Client: The target is a DUF4440 domain-containing protein from Actinomycetota: MALIDDLLELERGFWASAGTTSYYETHMSDNGLCVFSFGHLDKEGTKAGVESAGPWTHFDFNDIQVHVLDDHAATISYRADADRDGKPYRAMVTSVYSRATGKWQLVVHQQTELAET

The starting minibinder is: MSRAEEVIEGFLRFAEIMAIDFDNLDKLYAIFEDMWEAQGLEDEEELEEAFEEMLEKYKELNQ

Folding the sequences together gives this model.
Amino acid sequence: MALIDDLLELERGFWASAGTTSYYETHMSDNGLCVFSFGHLDKEGTKAGVESAGPWTHFDFNDIQVHVLDDHAATISYRADADRDGKPYRAMVTSVYSRATGKWQLVVHQQTELAET
Amino acid sequence: MSRAEEVIEGFLRFAEIMAIDFDNLDKLYAIFEDMWEAQGLEDEEELEEAFEEMLEKYKELNQ
Repeated sequence: MALIDDLLELERGFWASAGTTSYYETHMSDNGLCVFSFGHLDKEGTKAGVESAGPWTHFDFNDIQVHVLDDHAATISYRADADRDGKPYRAMVTSVYSRATGKWQLVVHQQTELAET
Repeated sequence: MSRAEEVIEGFLRFAEIMAIDFDNLDKLYAIFEDMWEAQGLEDEEELEEAFEEMLEKYKELNQ
């Protein structure tokens, strides 16, 4: 299985997790961090946020790039094009993954919201 | 803008993006406190006041 397919499957799982914490429990590193323009959340804060979040009606990832850093670390970047009940959200995303524990886990996830033109 | 105001505005933007359910204030407070601490803010009375200000602002935006 290609690395890009593995990382995309994980990213789609995170984006589909609204309302529950189990995906983050399993796939986010204990020292992981989610970063936004307005701040950052550690694993417990991210789980609290996703538990309280509403689901995306639709999301799609475009312009996907993977960079291999070493045998145990890689990044994936993409543009997210998402919608919740007719309200669009677009962001440039980079996620950093490590498999030092034996499986890929999210270490850093950053979203940079795209400004209106 | 002060760091406290940045946390309030950042939380409100986060809540808009994520469509956060405001039914469980204890969970909201935990998220807000995490952002508060990430800005290097340590005063608990200021935290509680800022959280209440955020809630009032949320109500104004959703009238």

What is the site like?

Consultant: It spans a target helix around Ala48 and Gly49, strands carrying Phe36, Leu41, Arg84, Lys87, Tyr89 and Glu113, and loops bearing Phe38, Asp42 and Gly54. All structures and shifts in binding here are computed, with no measurement to confirm them.

Client: The first round puts glutamine in place of Ile31, in the binder's second helix. What happens?

Consultant: It ranks lower than the start, which remains the incumbent, or best so far. Neither has a reliable predicted pose, so contacts cannot explain the drop.

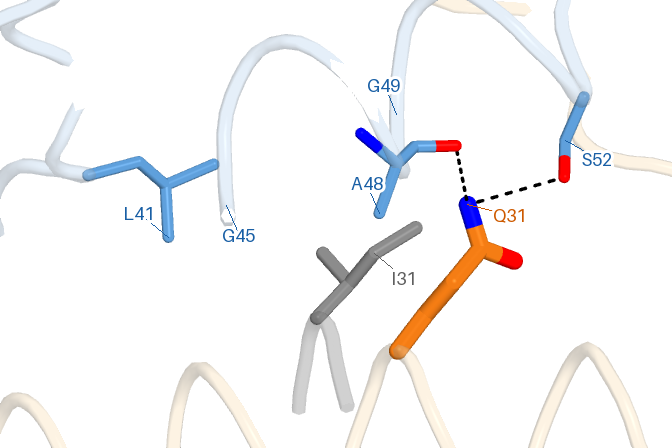
Glutamine in place of Ile31 near target Leu41, Ala48 and Gly49, with the old side chain gray, the new orange and target residues blue. The close-ups each come from a single predicted structure, whose polar contacts are dashed; some don't hold up in repeat predictions, and the text doesn't count them.

Client: And valine in place of Ile20, in the binder's loop?

Consultant: That also ranks lower. Valine is one carbon shorter, but the pose is too uncertain to say what is lost.

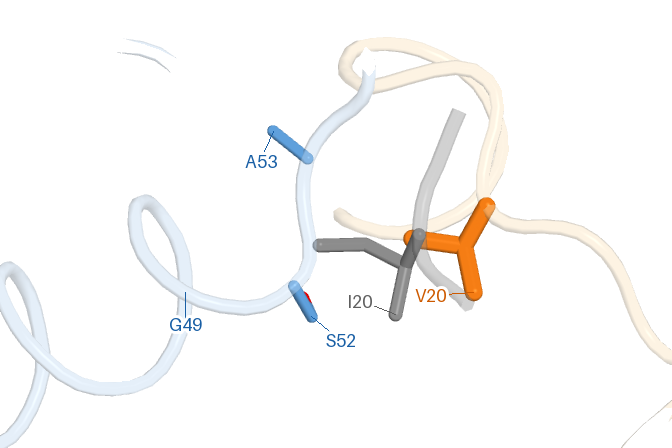
Valine in place of Ile20, with target Gly49, Ser52 and Ala53.

Client: What about glycine in place of loop residue Ala19, with asparagine in place of Asp34 and lysine in place of Glu37 in the second helix?

Consultant: The trio ranks higher and becomes the incumbent, now with a defined pose. Gly19 forms a backbone hydrogen bond with target Gly54. Asn34 rests against target Leu41 and Gly45 and hydrogen-bonds to Asp42, which aspartate might repel. Lys37 has no lasting contact. No substitution can be credited alone.

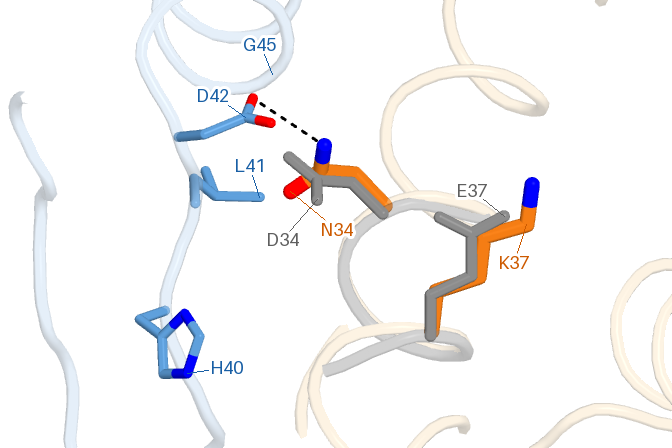
Asparagine in place of Asp34 and lysine in place of Glu37, with target Leu41, Asp42 and Gly45.

Client: Leucine in place of Ile17 in the first helix, aspartate in place of Gly19 and methionine in place of Ile20?

Consultant: Together they rank lower. Leu17 touches more of the target's aromatic rings and Asp19 reaches target Arg84, but Met20 loses target Ala53, and binder Met18 loses its backbone bond to Arg84. The additions may come at the expense of the loop's fit.

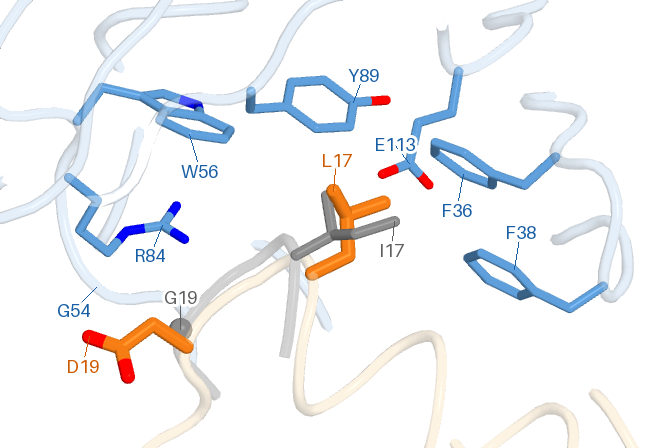
Leucine in place of Ile17 and aspartate in place of Gly19, with target Phe36, Phe38, Trp56 and Arg84.

Client: Valine in place of Phe14 and alanine in place of Met18, both in the first helix, plus alanine in place of Gly19?

Consultant: This ranks far lower, with no dependable pose. In the incumbent, Phe14 sits against target Phe36, Phe38 and Leu41, and Met18 against Ala53. Shrinking both plausibly strips out hydrophobic packing, though Ala19 may contribute.

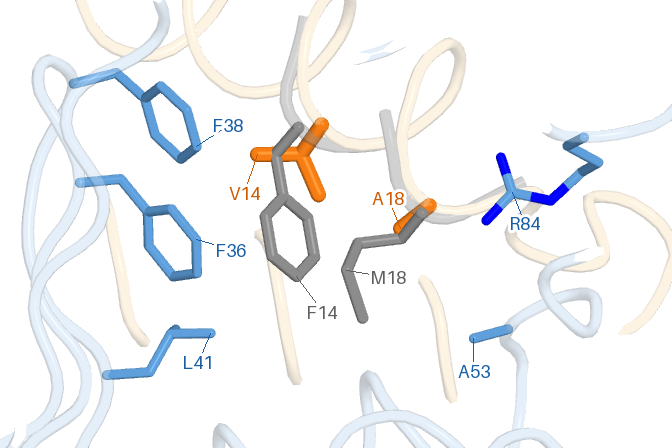
Valine in place of Phe14 and alanine in place of Met18, overlaid on the earlier pose, with target Phe36, Phe38, Leu41 and Ala53.

Client: How does aspartate in place of Arg13, in the first helix, fare?

Consultant: It ranks lower. Arginine forms a salt bridge with target Glu113, whereas aspartate finds no stable partner, probably being short and of the same charge as that glutamate.

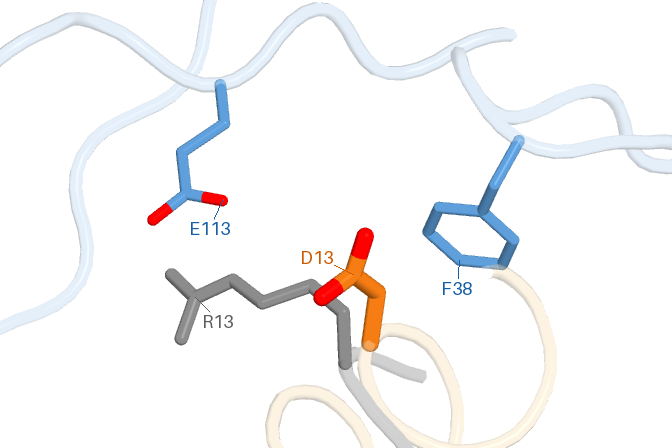
Aspartate in place of Arg13, with target Phe38 and Glu113.

Client: Further along that helix, tyrosine in place of Glu16?

Consultant: The design ranks lower. Glutamate pairs with target Lys87, while the variant has no trustworthy pose. Either the lost polar pairing or the ring's bulk could be responsible.

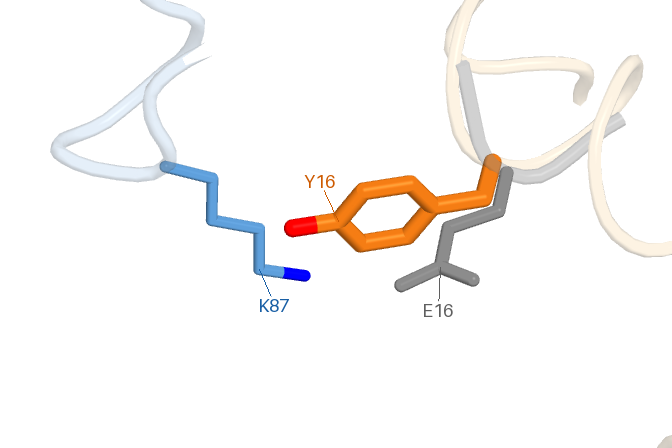
Tyrosine in place of Glu16, with target Lys87.

Client: Glutamate in place of Asp21, in the loop?

Consultant: The ranking is about level, so Asp21 stays. Both bond to target Ser52 backbone to backbone, which presumably makes side-chain length unimportant.

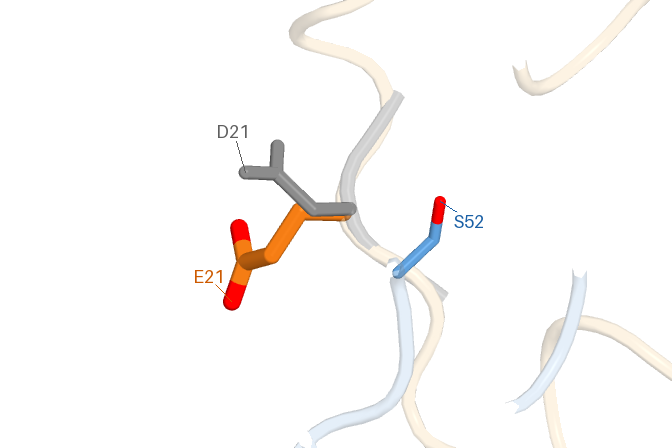
Glutamate in place of Asp21, with target Ser52.

Client: What does tyrosine in place of Phe14 do?

Consultant: It ranks higher and is carried forward. The ring still meets target Phe36, Phe38 and Leu41, and now reaches Gly49. The hydroxyl may improve the fit, although phenylalanine also reaches Gly49 in variants that gain nothing.

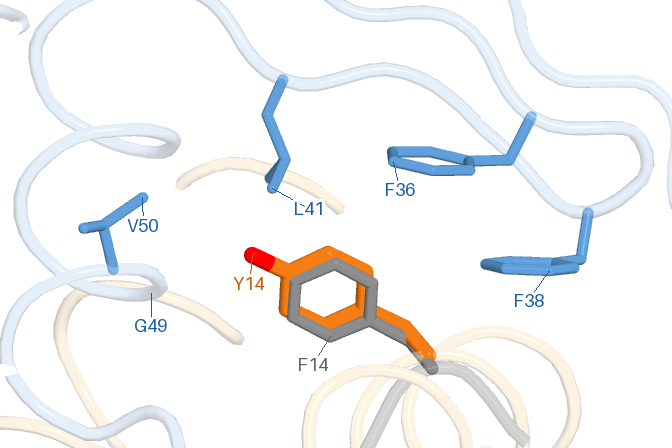
Tyrosine in place of Phe14, with target Phe36, Phe38, Leu41 and Gly49.

Client: And leucine in place of Ala38, in the binder's second helix?

Consultant: That ranks far higher, giving a new incumbent. Alanine touches only target His40, while leucine extends over Leu41 and Asp42 too, likely burying surface that a methyl group leaves open. Binder Ile17 also picks up target Trp56.

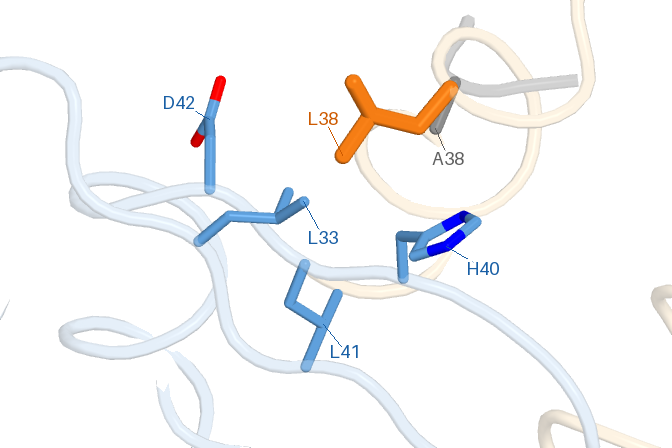
Leucine in place of Ala38, with target His40, Leu41 and Asp42.

Client: Serine in place of Asn34?

Consultant: Serine ranks lower. It preserves the hydrogen bonds to target Asp42 but gives up packing against Leu41 and Gly45, and binder Arg13 loses its salt bridge. Hydrogen bonding alone seems insufficient here.

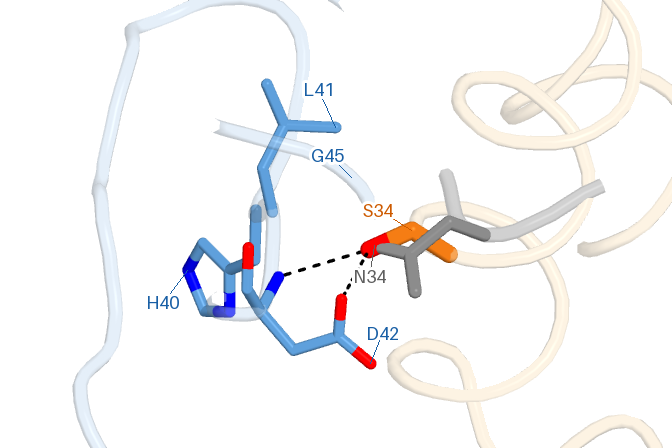
Serine in place of Asn34, with target Leu41, Asp42 and Gly45.

Client: Phenylalanine in place of Gly10 in the first helix, histidine in place of Arg13 and serine in place of Ile20?

Consultant: The combination ranks far lower. Gly10 only grazes target Phe38, whereas Phe10 spreads across Phe36, Phe38, Gly39 and His40, perhaps crowding binder Tyr14, which loses Phe38. His13 trades the Glu113 salt bridge for a hydrogen bond, and Ser20 gives up most of isoleucine's packing. Any of these could matter.

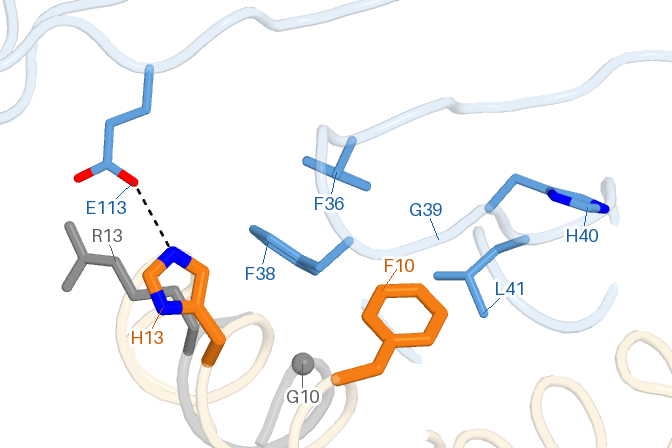
Phenylalanine in place of Gly10 and histidine in place of Arg13, with target Phe36, Phe38, His40 and Glu113.

Client: Isoleucine in place of Met18, with glutamate in place of Ala30 in the second helix?

Consultant: This pair ranks far lower. Ile18 keeps its backbone bonds and gains target Gly49, but binder Tyr14 and Ile20 both lose that glycine. Glu30 brings a charge against nonpolar target Ala48. Crowding and an unfavorably placed charge are both plausible causes.

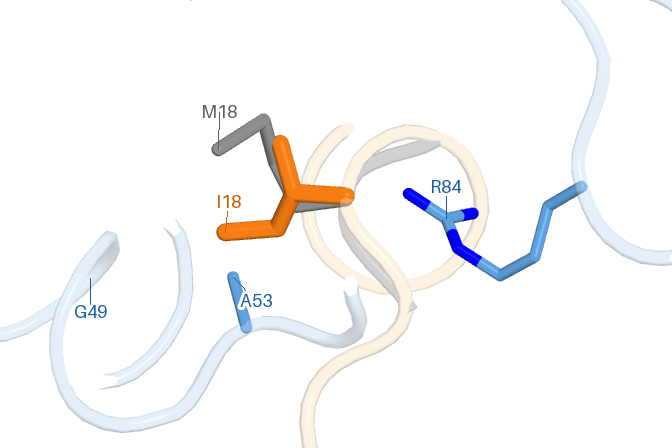
Isoleucine in place of Met18, with target Gly49, Ala53 and Arg84.

Client: Tyrosine in place of Gly10, methionine in place of Ile17 and serine in place of Ile20?

Consultant: The result ranks far lower, and the pose becomes uncertain. The incumbent's Ile17 lies against target Phe38, Trp56 and Tyr89, and its Ile20 against Gly49, Ser52 and Ala53. Like the earlier trio, this combines a ring at 10 with serine at 20, so their effects remain entangled.

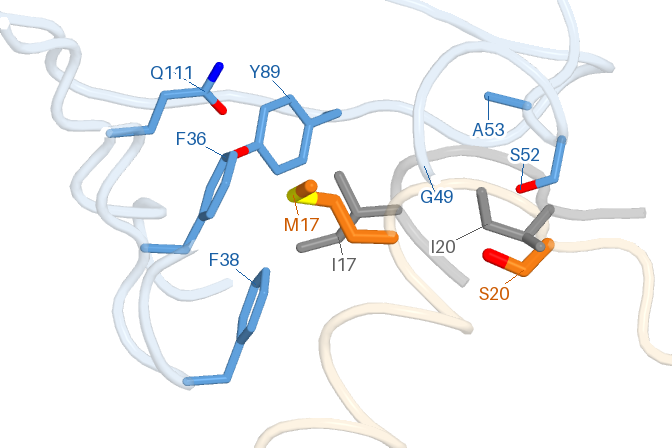
Methionine in place of Ile17 and serine in place of Ile20, with target Phe38, Gly49, Ser52 and Tyr89.

Client: What about just valine in place of Ile17?

Consultant: It ranks about the same, and isoleucine stays. Valine retains target Phe38, Tyr89 and the backbone bond to Arg84 but misses Trp56, suggesting that contact is dispensable.

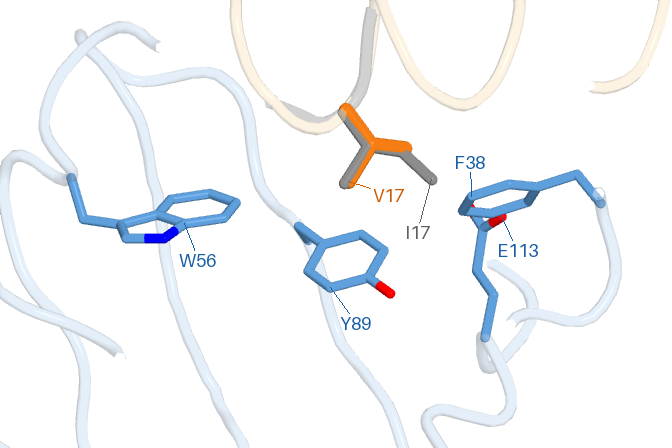
Valine in place of Ile17, with target Phe38, Trp56 and Tyr89.

Client: Isoleucine in place of binder Leu38?

Consultant: The isomer ranks lower. It keeps target His40 and Asp42 but loses Leu41. Alanine misses Leu41 too, so leucine's advantage probably lies in branching farther from the backbone and reaching that residue.

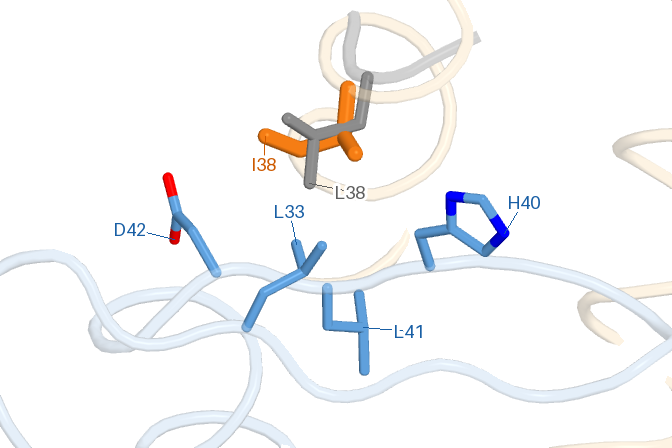
Isoleucine in place of Leu38, with target His40, Leu41 and Asp42.

Client: Asparagine in place of Glu16?

Consultant: The rank is essentially unchanged, so Glu16 remains. A hydrogen bond to target Lys87 replaces the salt bridge. Charge therefore seems optional, and tyrosine's drop more likely reflects size or shape.

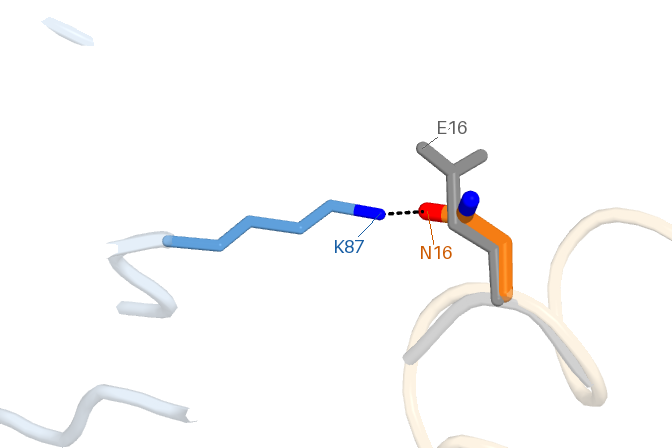
Asparagine in place of Glu16, with target Lys87.

Client: Isoleucine in place of Lys27 and valine in place of Ala30, both in the second helix?

Consultant: They rank higher and join the incumbent. Ile27 gives up lysine's salt bridge to target Glu51 but still lies against that residue and adds Ala48. Val30 packs onto Ala48, which alanine only brushes. Nonpolar cover there apparently outweighs the ion pair, though neither substitution is isolated.

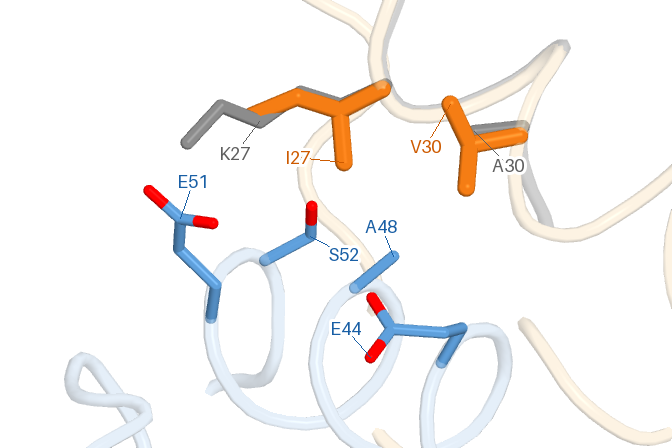
Isoleucine in place of Lys27 and valine in place of Ala30, with target Ala48 and Glu51.

Client: Phenylalanine in place of Met18?

Consultant: It ranks about level, leaving methionine. The ring gains target Phe36 and Trp56 and keeps the Gly54 backbone bond, but loses Ala53 and the bond to Arg84, while binder Tyr14 loses Phe36. Gains and losses seem to cancel.

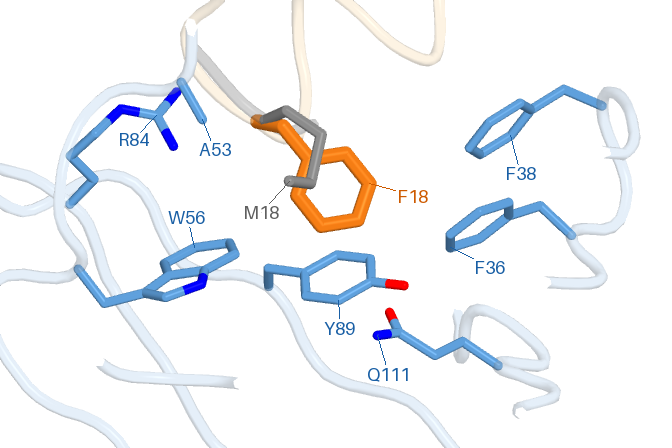
Phenylalanine in place of Met18, with target Phe36, Ala53, Trp56 and Arg84.

Client: Which design is best overall?

Consultant: The incumbent carrying Tyr14, Gly19, Ile27, Val30, Asn34, Lys37 and Leu38. It ranks far higher than the start and has a confidently predicted interface. Its sequence is: MSRAEEVIEGFLRYAEIMGIDFDNLDILYVIFENMWKLQGLEDEEELEEAFEEMLEKYKELNQ

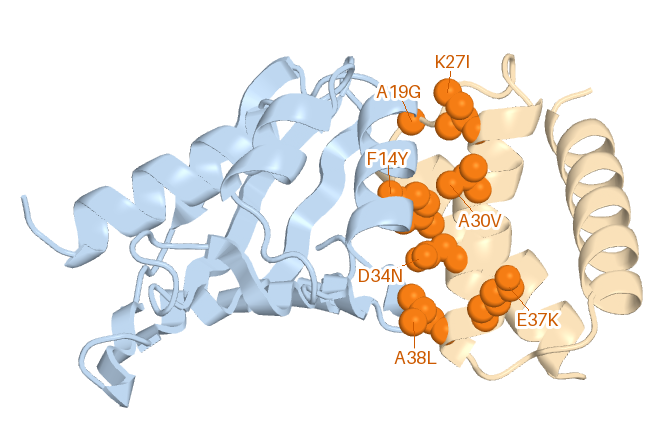
The final complex, with the target pale blue, the binder pale orange and side chains differing from the start as orange spheres.

Client: So what does this target want from a binder?

Consultant: In the binder's first helix, the predictions favor tyrosine at 14 against target Phe36, Phe38 and Leu41, isoleucine or valine at 17 against Tyr89, and methionine or phenylalanine at 18. Beside them, they favor arginine at 13 for target Glu113 and glutamate or asparagine at 16 for Lys87. The loop does best with isoleucine at 20, while Gly19 and Asp21 bond through their backbones.

In the second helix, they favor nonpolar residues at 27, 30 and 31 over target Ala48, asparagine at 34 for both packing and hydrogen bonding, and leucine at 38 reaching target Leu41.

They argue against aspartate at 13, tyrosine at 16, valine at 20, glutamine at 31, serine at 34, and alanine or isoleucine at 38. Rings at 10, small residues at 14 and 18, serine at 20 and glutamate at 30 are suspect, but appear only in combinations.